User: A leucine flanked by a histidine and a phenylalanine marks the site on my target, a bacterial DUF5615 domain-containing protein.

The target is: MNFFLDENFPKSAERYLVSKGHTVSDIRGSSNEGIDDLQIFRLAQEKKATFLTTDRDFFHTIPHLFPEHYGIVVIALRQPNRHAILSRLSWLVEHCKSQALFGKAYLLRESTYKVYPVD

My starting nanobody is: EVQLVESGGGLVKPGGSLRLSCAASGFPFDEAVTAWFRQAPGKEREFVSAIYRDGSTYYVDSVKGRFTISRDNAKNSLYLQMNSLRAEDTAVYYCAAVFLDPSSKSFTLYWGQGTLVTVSS

A model of the two together, with the target as the first chain:
Amino acid sequence: MNFFLDENFPKSAERYLVSKGHTVSDIRGSSNEGIDDLQIFRLAQEKKATFLTTDRDFFHTIPHLFPEHYGIVVIALRQPNRHAILSRLSWLVEHCKSQALFGKAYLLRESTYKVYPVD
Amino acid sequence: EVQLVESGGGLVKPGGSLRLSCAASGFPFDEAVTAWFRQAPGKEREFVSAIYRDGSTYYVDSVKGRFTISRDNAKNSLYLQMNSLRAEDTAVYYCAAVFLDPSSKSFTLYWGQGTLVTVSS
Repeated sequence: MNFFLDENFPKSAERYLVSKGHTVSDIRGSSNEGIDDLQIFRLAQEKKATFLTTDRDFFHTIPHLFPEHYGIVVIALRQPNRHAILSRLSWLVEHCKSQALFGKAYLLRESTYKVYPVD
Repeated sequence: EVQLVESGGGLVKPGGSLRLSCAASGFPFDEAVTAWFRQAPGKEREFVSAIYRDGSTYYVDSVKGRFTISRDNAKNSLYLQMNSLRAEDTAVYYCAAVFLDPSSKSFTLYWGQGTLVTVSS
């Protein structure tokens, strides 16, 4: 799979995803650093990449306005830390191993998730 | 610049009807995805309905059959007809629009200020 990280996503997530054979893009340290999540999401769509973010409001808005996309994963924990975010990312990668993320948005909490559209 | 101005909110009894309007300016209205969202006190903002660029519509299950979204491109206006209103429909309703600028390949999500709908006996 091809992933695009927002600026707030743990950098260790890139190492994890690459170790599982995935391609990862990140704007940190580029001329695009500091752009808002909607523009980062647009760049991800240009690259046909699944967008990874920690902004929970993204889950409640963008998938409804853009139903055709290459996947949106929101990891929005009540007490975020790098290990917890990476653990939930690992769960998602295994959960979606045989499934395409195209047109699917996930909201991951510490022990639960939501998906839109609902199957 | 870009403006979305909602109107038509108010106090209504259960079973009543309201029609919300959203007047838009400053962008190519007919090229946008337009939508209604709502936020009840203490809750996350939730999607209500959208009209996509191909003219197709979608409704969240809780309003399907009761609410009708429509738009008038000549008047740059988006509407939400709300019938059979219930207490759980009480919320601030927001108009939203998004379009992709083809020259810059950038898109922006615009929100209105909101209009309050209160369903109460």

How do they meet?

Reply: Every structure and binding effect here is computed, not measured. Numbering runs sequentially along each chain, with no antibody scheme.

That leucine, the target's Leu65, lies against the binder's Val33 in CDR1, Phe37 in the framework, and Val98 and Leu109 in CDR3. CDR2 reaches the target's His64 and Pro67, while CDR3 also covers the target helix bearing Leu38, Gln39 and Arg42.

User: The binder's Tyr52 hydrogen-bonds to the target's His64 backbone and rests on its Pro67, while Val98 meets its Leu65 and Phe66. For tighter binding, is a variant with phenylalanine in place of Tyr52 and isoleucine in place of Val98 worth synthesizing?

Reply: No, it is predicted to bind far worse. No reliable pose emerges, so the cause is uncertain. Phenylalanine lacks the hydrogen-bonding hydroxyl, and isoleucine may crowd the hydrophobic patch.

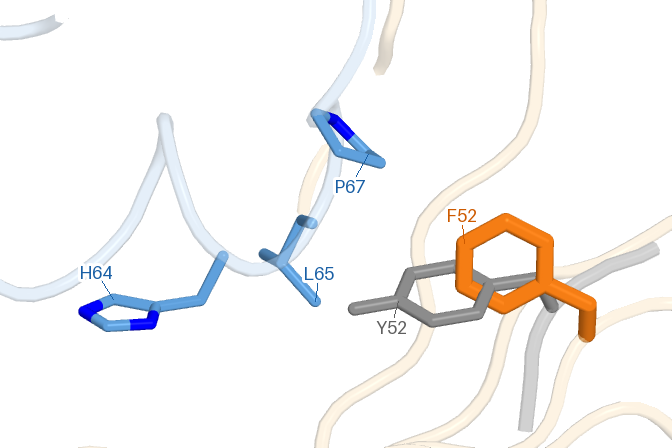
Phenylalanine in place of Tyr52, overlaid on the baseline pose near target His64, Leu65 and Pro67, with the old side chain gray, the new orange and target residues blue. In every panel, a dashed line is a polar contact in that particular model; the description keeps to bonds found in a majority of the models.

User: The binder's Phe107 contacts the target's Leu38, Arg42 and Phe66, with a backbone hydrogen bond to Gln39. Label methionine in place of Phe107, plus arginine in place of Val98, as gain, loss or neutral.

Reply: A large predicted loss. The complex cannot be placed with confidence. Burying arginine's charge against the target's Leu65 and Phe66 is a plausible cause, though methionine may contribute.

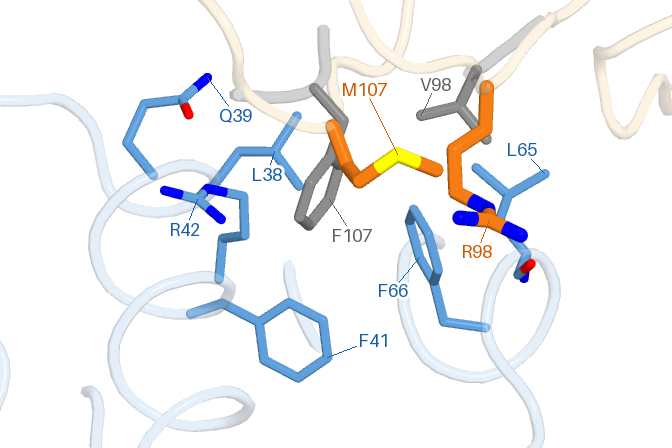
Methionine in place of Phe107 and arginine in place of Val98, overlaid on the baseline pose near target Leu38, Arg42, Leu65 and Phe66.

User: The binder's Leu100 grazes the target's Arg42, which also hydrogen-bonds to the backbone of binder Lys105. How would binding shift with aspartate in place of Leu100, glutamate in place of Lys105 and serine in place of Tyr52?

Reply: It is expected to weaken sharply. There is no dependable pose to explain why, but losing the tyrosine ring and adding two acids to CDR3 could each matter.

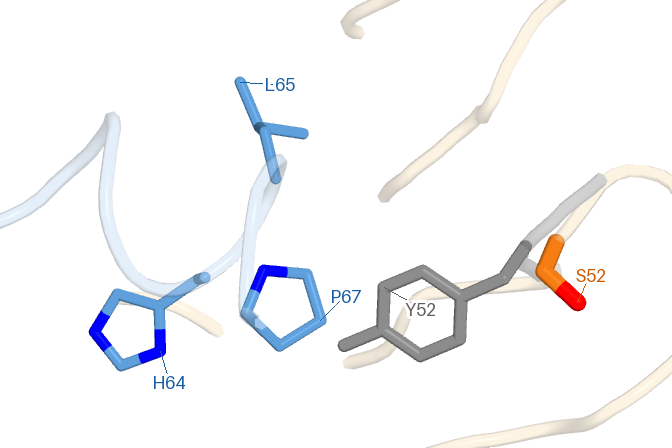
Serine in place of Tyr52, overlaid on the baseline pose beside target His64, Leu65 and Pro67.

User: The binder's Ala35 just brushes the target's Leu65, and binder Ser104 has no lasting contact. If arginine in place of Ala35, phenylalanine in place of Leu100 and methionine in place of Ser104 were the only differences, would binding remain the same?

Reply: No, predicted binding drops steeply. The pose is again uncertain. A long, charged arginine may fit poorly beside the target's leucine, but its effect is not isolated.

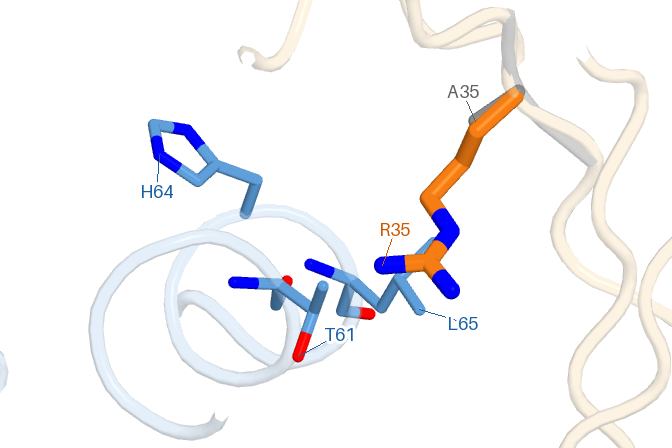
Arginine in place of Ala35, overlaid on the baseline pose near target Thr61, His64 and Leu65.

User: The binder's Tyr58 skims the target's Tyr116, and binder Ser106 skims its Gln39 and Arg42. With arginine in place of Tyr58 and tyrosine in place of Ser106, does the variant bind more tightly than the baseline?

Reply: Yes, it is predicted to bind more tightly. Tyr106 settles against the target's Gln39, while Arg58 only grazes its Pro67 and Tyr116. Binder Glu44 loses its hydrogen bond to target His60. The ring's added surface may explain the gain, although the mutations come together. Both carry forward into the new baseline.

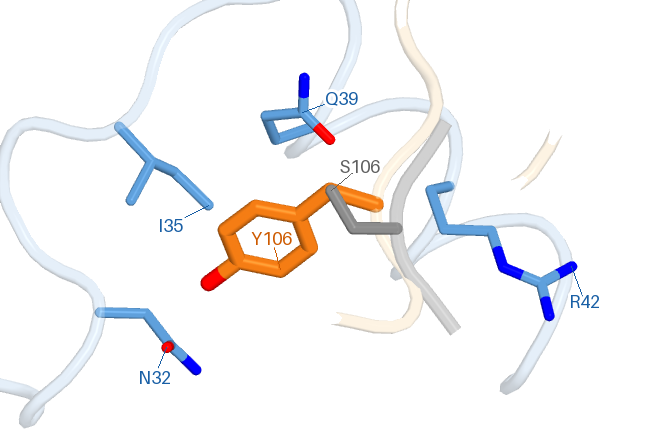
Tyrosine in place of Ser106, with target Ile35, Gln39 and Arg42.

User: The binder's Leu109 leans on the target's Leu65. Is glutamate in place of Leu109, with serine in place of Tyr106, worth making?

Reply: No, modelled binding is far weaker. Ser106 still meets the target's Gln39, but Glu109 leaves Leu65 and only skirts the target's Leu38, Thr61 and Ile62. Since serine merely restores the starting residue, a carboxylate at the hydrophobic patch is the likelier culprit.

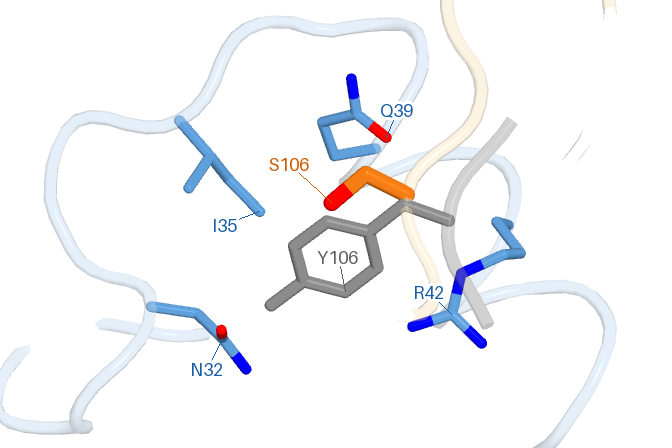
Serine in place of Tyr106, with target Ile35, Gln39 and Arg42.

User: Take arginine in place of Tyr52, leucine in place of Arg58 and histidine in place of Tyr106, changing the partners of the target's His64, Pro67 and Gln39. Gain, loss or neutral?

Reply: A predicted loss. Arg52 keeps contact with the target's Pro67 but lacks the bond to His64. Leu58 makes only glancing contacts, His106 stays on target Gln39, and binder Leu109 slips off target Leu65. The lost bond and looser packing may add up.

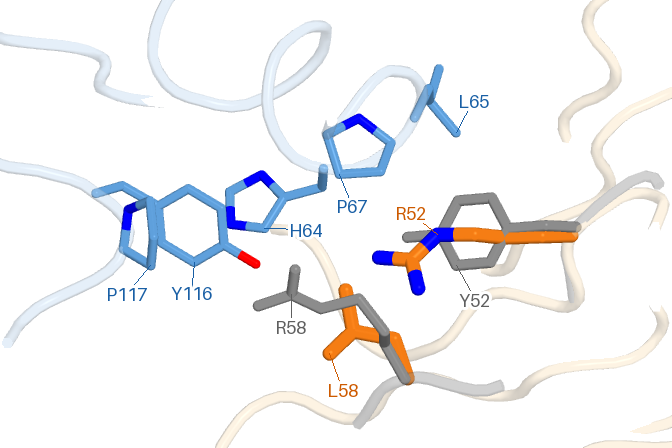
Arginine in place of Tyr52 and leucine in place of Arg58, near target His64, Pro67 and Tyr116.

User: How would binding shift with asparagine in place of the lightly engaged Arg58, and leucine in place of Tyr106, which lies on the target's Gln39?

Reply: It is not expected to shift, so the baseline stays. Leu106 covers the same glutamine, and Asn58 brushes the target's Tyr116. Apparently neither an aromatic ring at 106 nor a charge at 58 is essential.

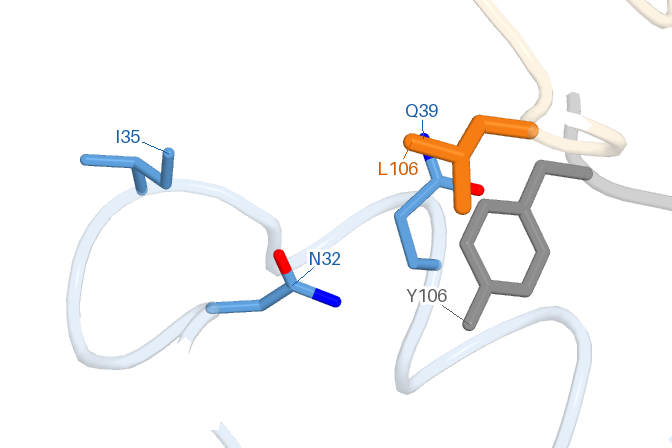
Leucine in place of Tyr106, with target Asn32, Ile35 and Gln39.

User: The binder's Phe107 now nestles among the target's Leu38, Phe41, Arg42 and Phe66. With only proline in place of Phe107, lysine in place of Leu100 and arginine in place of Tyr106, would binding stay the same?

Reply: No, computed binding decreases. Pro107 keeps the backbone bond to the target's Gln39 and rests against it, but abandons those four residues. Arg106 meets target Ile35 and Gln39, and Lys100 finds no steady partner. Elsewhere, CDR2 hydrogen bonds rearrange, and some packing on target Leu65 and Pro67 disappears. The vacated pocket probably contributes.

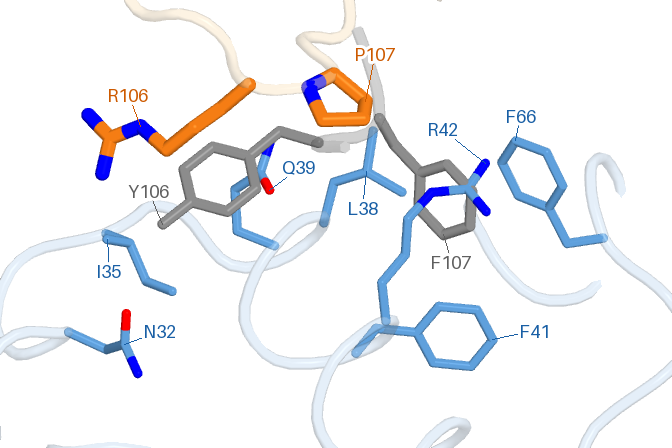
Proline in place of Phe107 and arginine in place of Tyr106, near target Ile35, Leu38, Gln39 and Phe66.

User: Consider lysine in place of Tyr52, alanine in place of Val98 and leucine in place of Phe107. All three old residues touch the target between His64 and Pro67. Does this variant bind more tightly?

Reply: No, predicted binding is essentially unchanged. Leu107 retains most of phenylalanine's contacts, Ala98 keeps the target's Phe66, and Lys52 disengages. Binder Arg58 now hydrogen-bonds to the target's His64 backbone, perhaps compensating for the tyrosine.

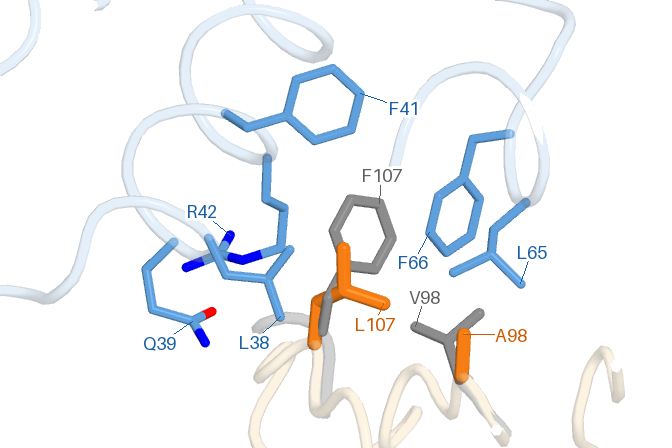
Leucine in place of Phe107 and alanine in place of Val98, near target Leu38, Arg42, Leu65 and Phe66.

User: The binder's Val33 touches the target's Leu65. Is isoleucine in place of Val33, with glutamine in place of Tyr106, worth synthesizing?

Reply: Probably not, as modelled binding looks unchanged. Ile33 meets the target's Phe66 instead, and Gln106 stays on its Gln39. Binder Tyr52 and Arg58 bond to the target backbone at Leu65 and His64 respectively, while some packing on Leu65 and Pro67 is lost. These exchanges may cancel out.

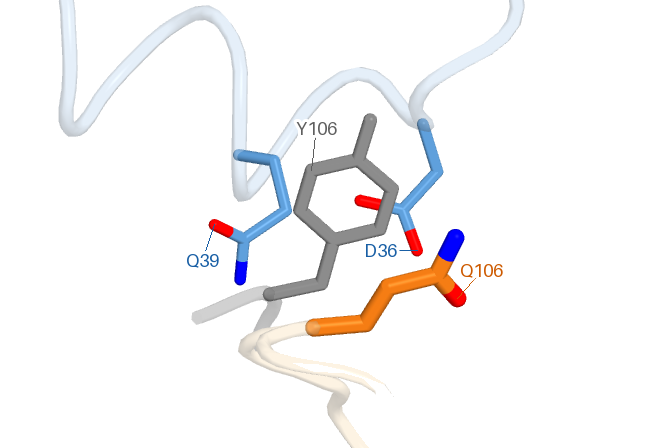
Glutamine in place of Tyr106 near target Asp36 and Gln39, with the old binder overlaid on the new pose.

User: The binder's Ser103 and Thr108 have no steady contacts, unlike Phe107 in its pocket. How would you label tyrosine in place of Ser103, leucine in place of Phe107 and tyrosine in place of Thr108?

Reply: A predicted gain, and all three join the baseline. Leu107 holds the target's Leu38, Arg42 and Phe66 and the backbone bond to Gln39. Tyr108 just reaches target Leu38, and Tyr103 has no consistent partner. These contacts do not explain the improvement or single out a mutation.

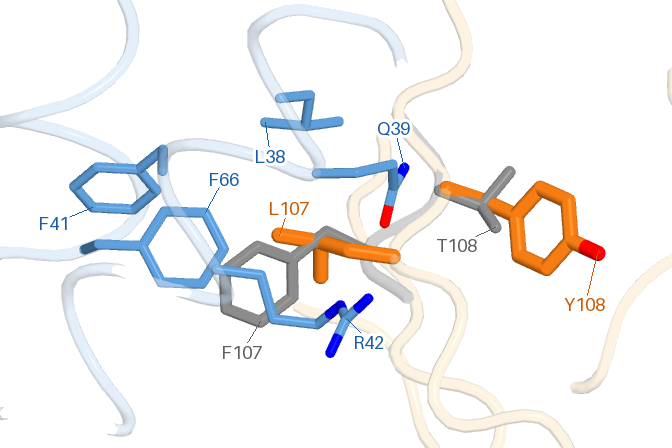
Leucine in place of Phe107 and tyrosine in place of Thr108, near target Leu38, Gln39, Arg42 and Phe66.

User: How would binding respond to leucine in place of Ala35, which grazes the target's Leu65, and glutamate in place of Lys105, whose backbone bonds to the target's Arg42?

Reply: It is predicted to weaken. Leu35 presses against the target's His64 and Leu65. Glu105 keeps the backbone bond but sits near the target's Glu46. Repulsion between the acids is a plausible cause, as is crowding by the larger leucine.

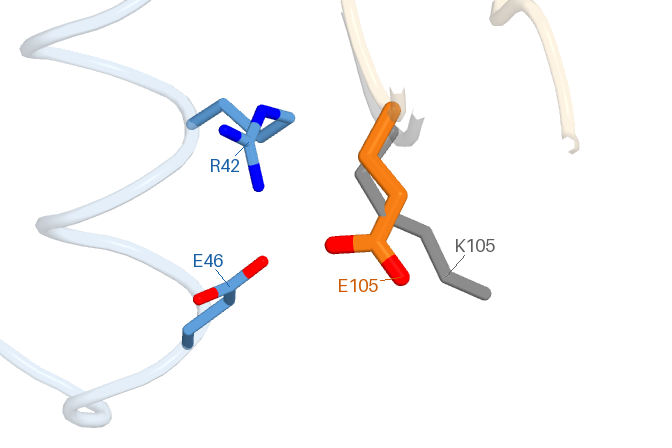
Glutamate in place of Lys105, with target Arg42 and Glu46.

User: Suppose the only differences are lysine in place of Tyr52, alanine in place of Val98 and glycine in place of Lys105, whose target partners include His64, Leu65 and Arg42 respectively. Would binding hold steady?

Reply: No, it is expected to decrease. Lys52 loses contact, Ala98 touches only the target's Phe66, and Gly105 preserves the backbone bond. Binder Arg58 moves from target Pro67 to His64, so the proline loses two partners. That may be the cost, but the same mutations at 52 and 98 appear in an earlier neutral variant, so context seems to matter.

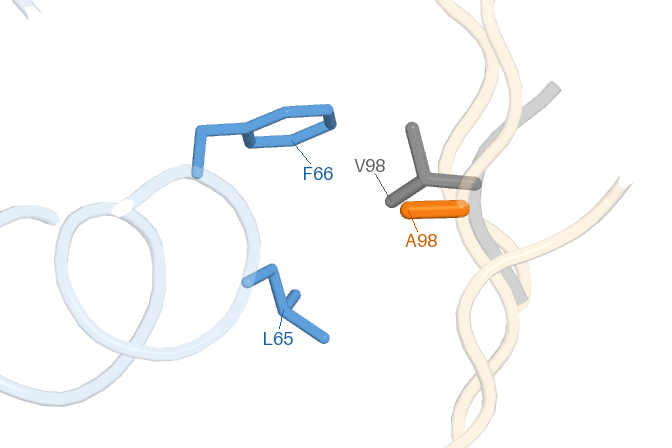
Alanine in place of Val98, beside target Leu65 and Phe66.

User: The binder's Phe99 has no stable contact, though its neighbor Val98 sits on the hydrophobic patch. Does arginine in place of Phe99, with alanine in place of Val98, tighten binding?

Reply: No, computed binding is about the same. Ala98 reaches both Leu65 and Phe66 on the target, Arg99 stays unengaged, and binder Leu107 adds target Phe41. The smaller residue at 98 seems sufficient here.

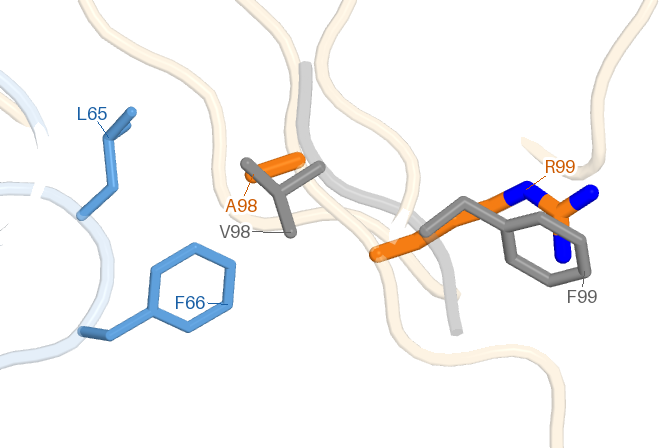
Alanine in place of Val98 and arginine in place of Phe99, with target Leu65 and Phe66.

User: Is it worth combining alanine in place of Val98 and arginine in place of Phe99 with glycine in place of Lys105, the backbone partner of the target's Arg42?

Reply: Probably not, since predicted binding matches the baseline. Gly105 keeps that bond, which needs no side chain, and Ala98 keeps both contacts. This suggests that Lys52 contributes to the loss in the earlier variant containing Ala98 and Gly105, although position 99 also differs.

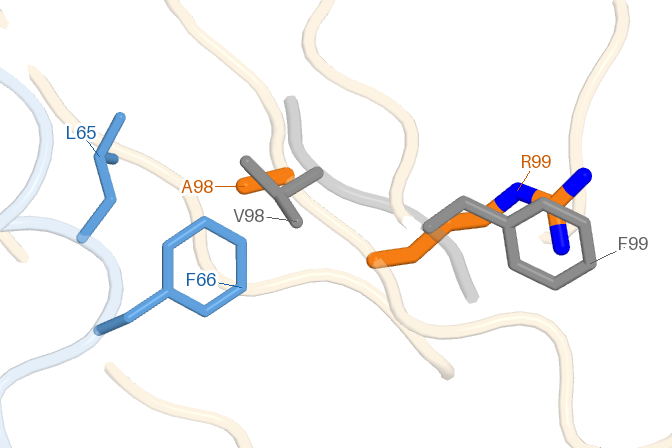
Alanine in place of Val98 and arginine in place of Phe99 in this variant, near target Leu65 and Phe66.

User: Which design comes out best overall?

Reply: The best predicted binder is: EVQLVESGGGLVKPGGSLRLSCAASGFPFDEAVTAWFRQAPGKEREFVSAIYRDGSTRYVDSVKGRFTISRDNAKNSLYLQMNSLRAEDTAVYYCAAVFLDPYSKYLYLYWGQGTLVTVSS

It carries arginine in place of Tyr58, leucine in place of Phe107, and tyrosines in place of Ser103, Ser106 and Thr108. Its predicted binding is far better than the start's, with moderate confidence in the interface. In this model, binder Tyr106 also hydrogen-bonds to target Asp36, and binder Glu44 forms a salt bridge with target Arg56.

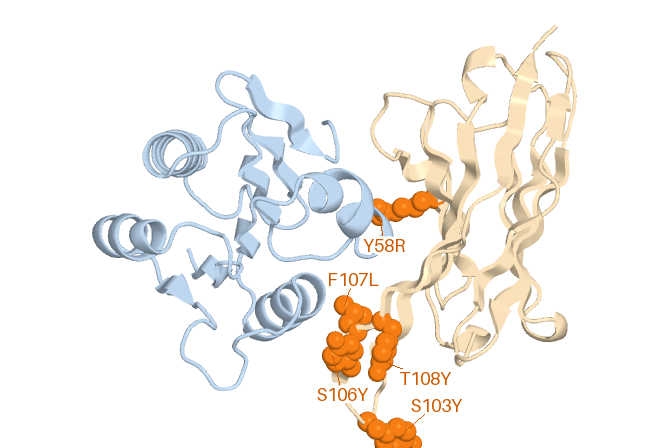
The whole final complex, with the target pale blue, the binder pale orange and side chains that differ from the start as orange spheres.

User: What does this target want from a binder?

Reply: The predictions favor nonpolar cover for the target's Leu65 and Phe66, with valine or alanine at binder position 98 and leucine retained at 109. The binder's framework aromatics Phe37, Phe47 and Trp111 cover target Thr61, His64 and Leu65, though no variant tests them.

In CDR3, they favor leucine or phenylalanine at 107, a side chain such as tyrosine at 106 lying on target Gln39, and backbone bonds from 105 and 107 to target Arg42 and Gln39. In CDR2, tyrosine is the safest choice at 52, engaging both His64 and Pro67 on the target.

The likely things to avoid, all inferred from combined mutations, are charge at binder positions 98 and 109, bulk at 35, proline at 107, and an acid at 105 beside the target's Glu46.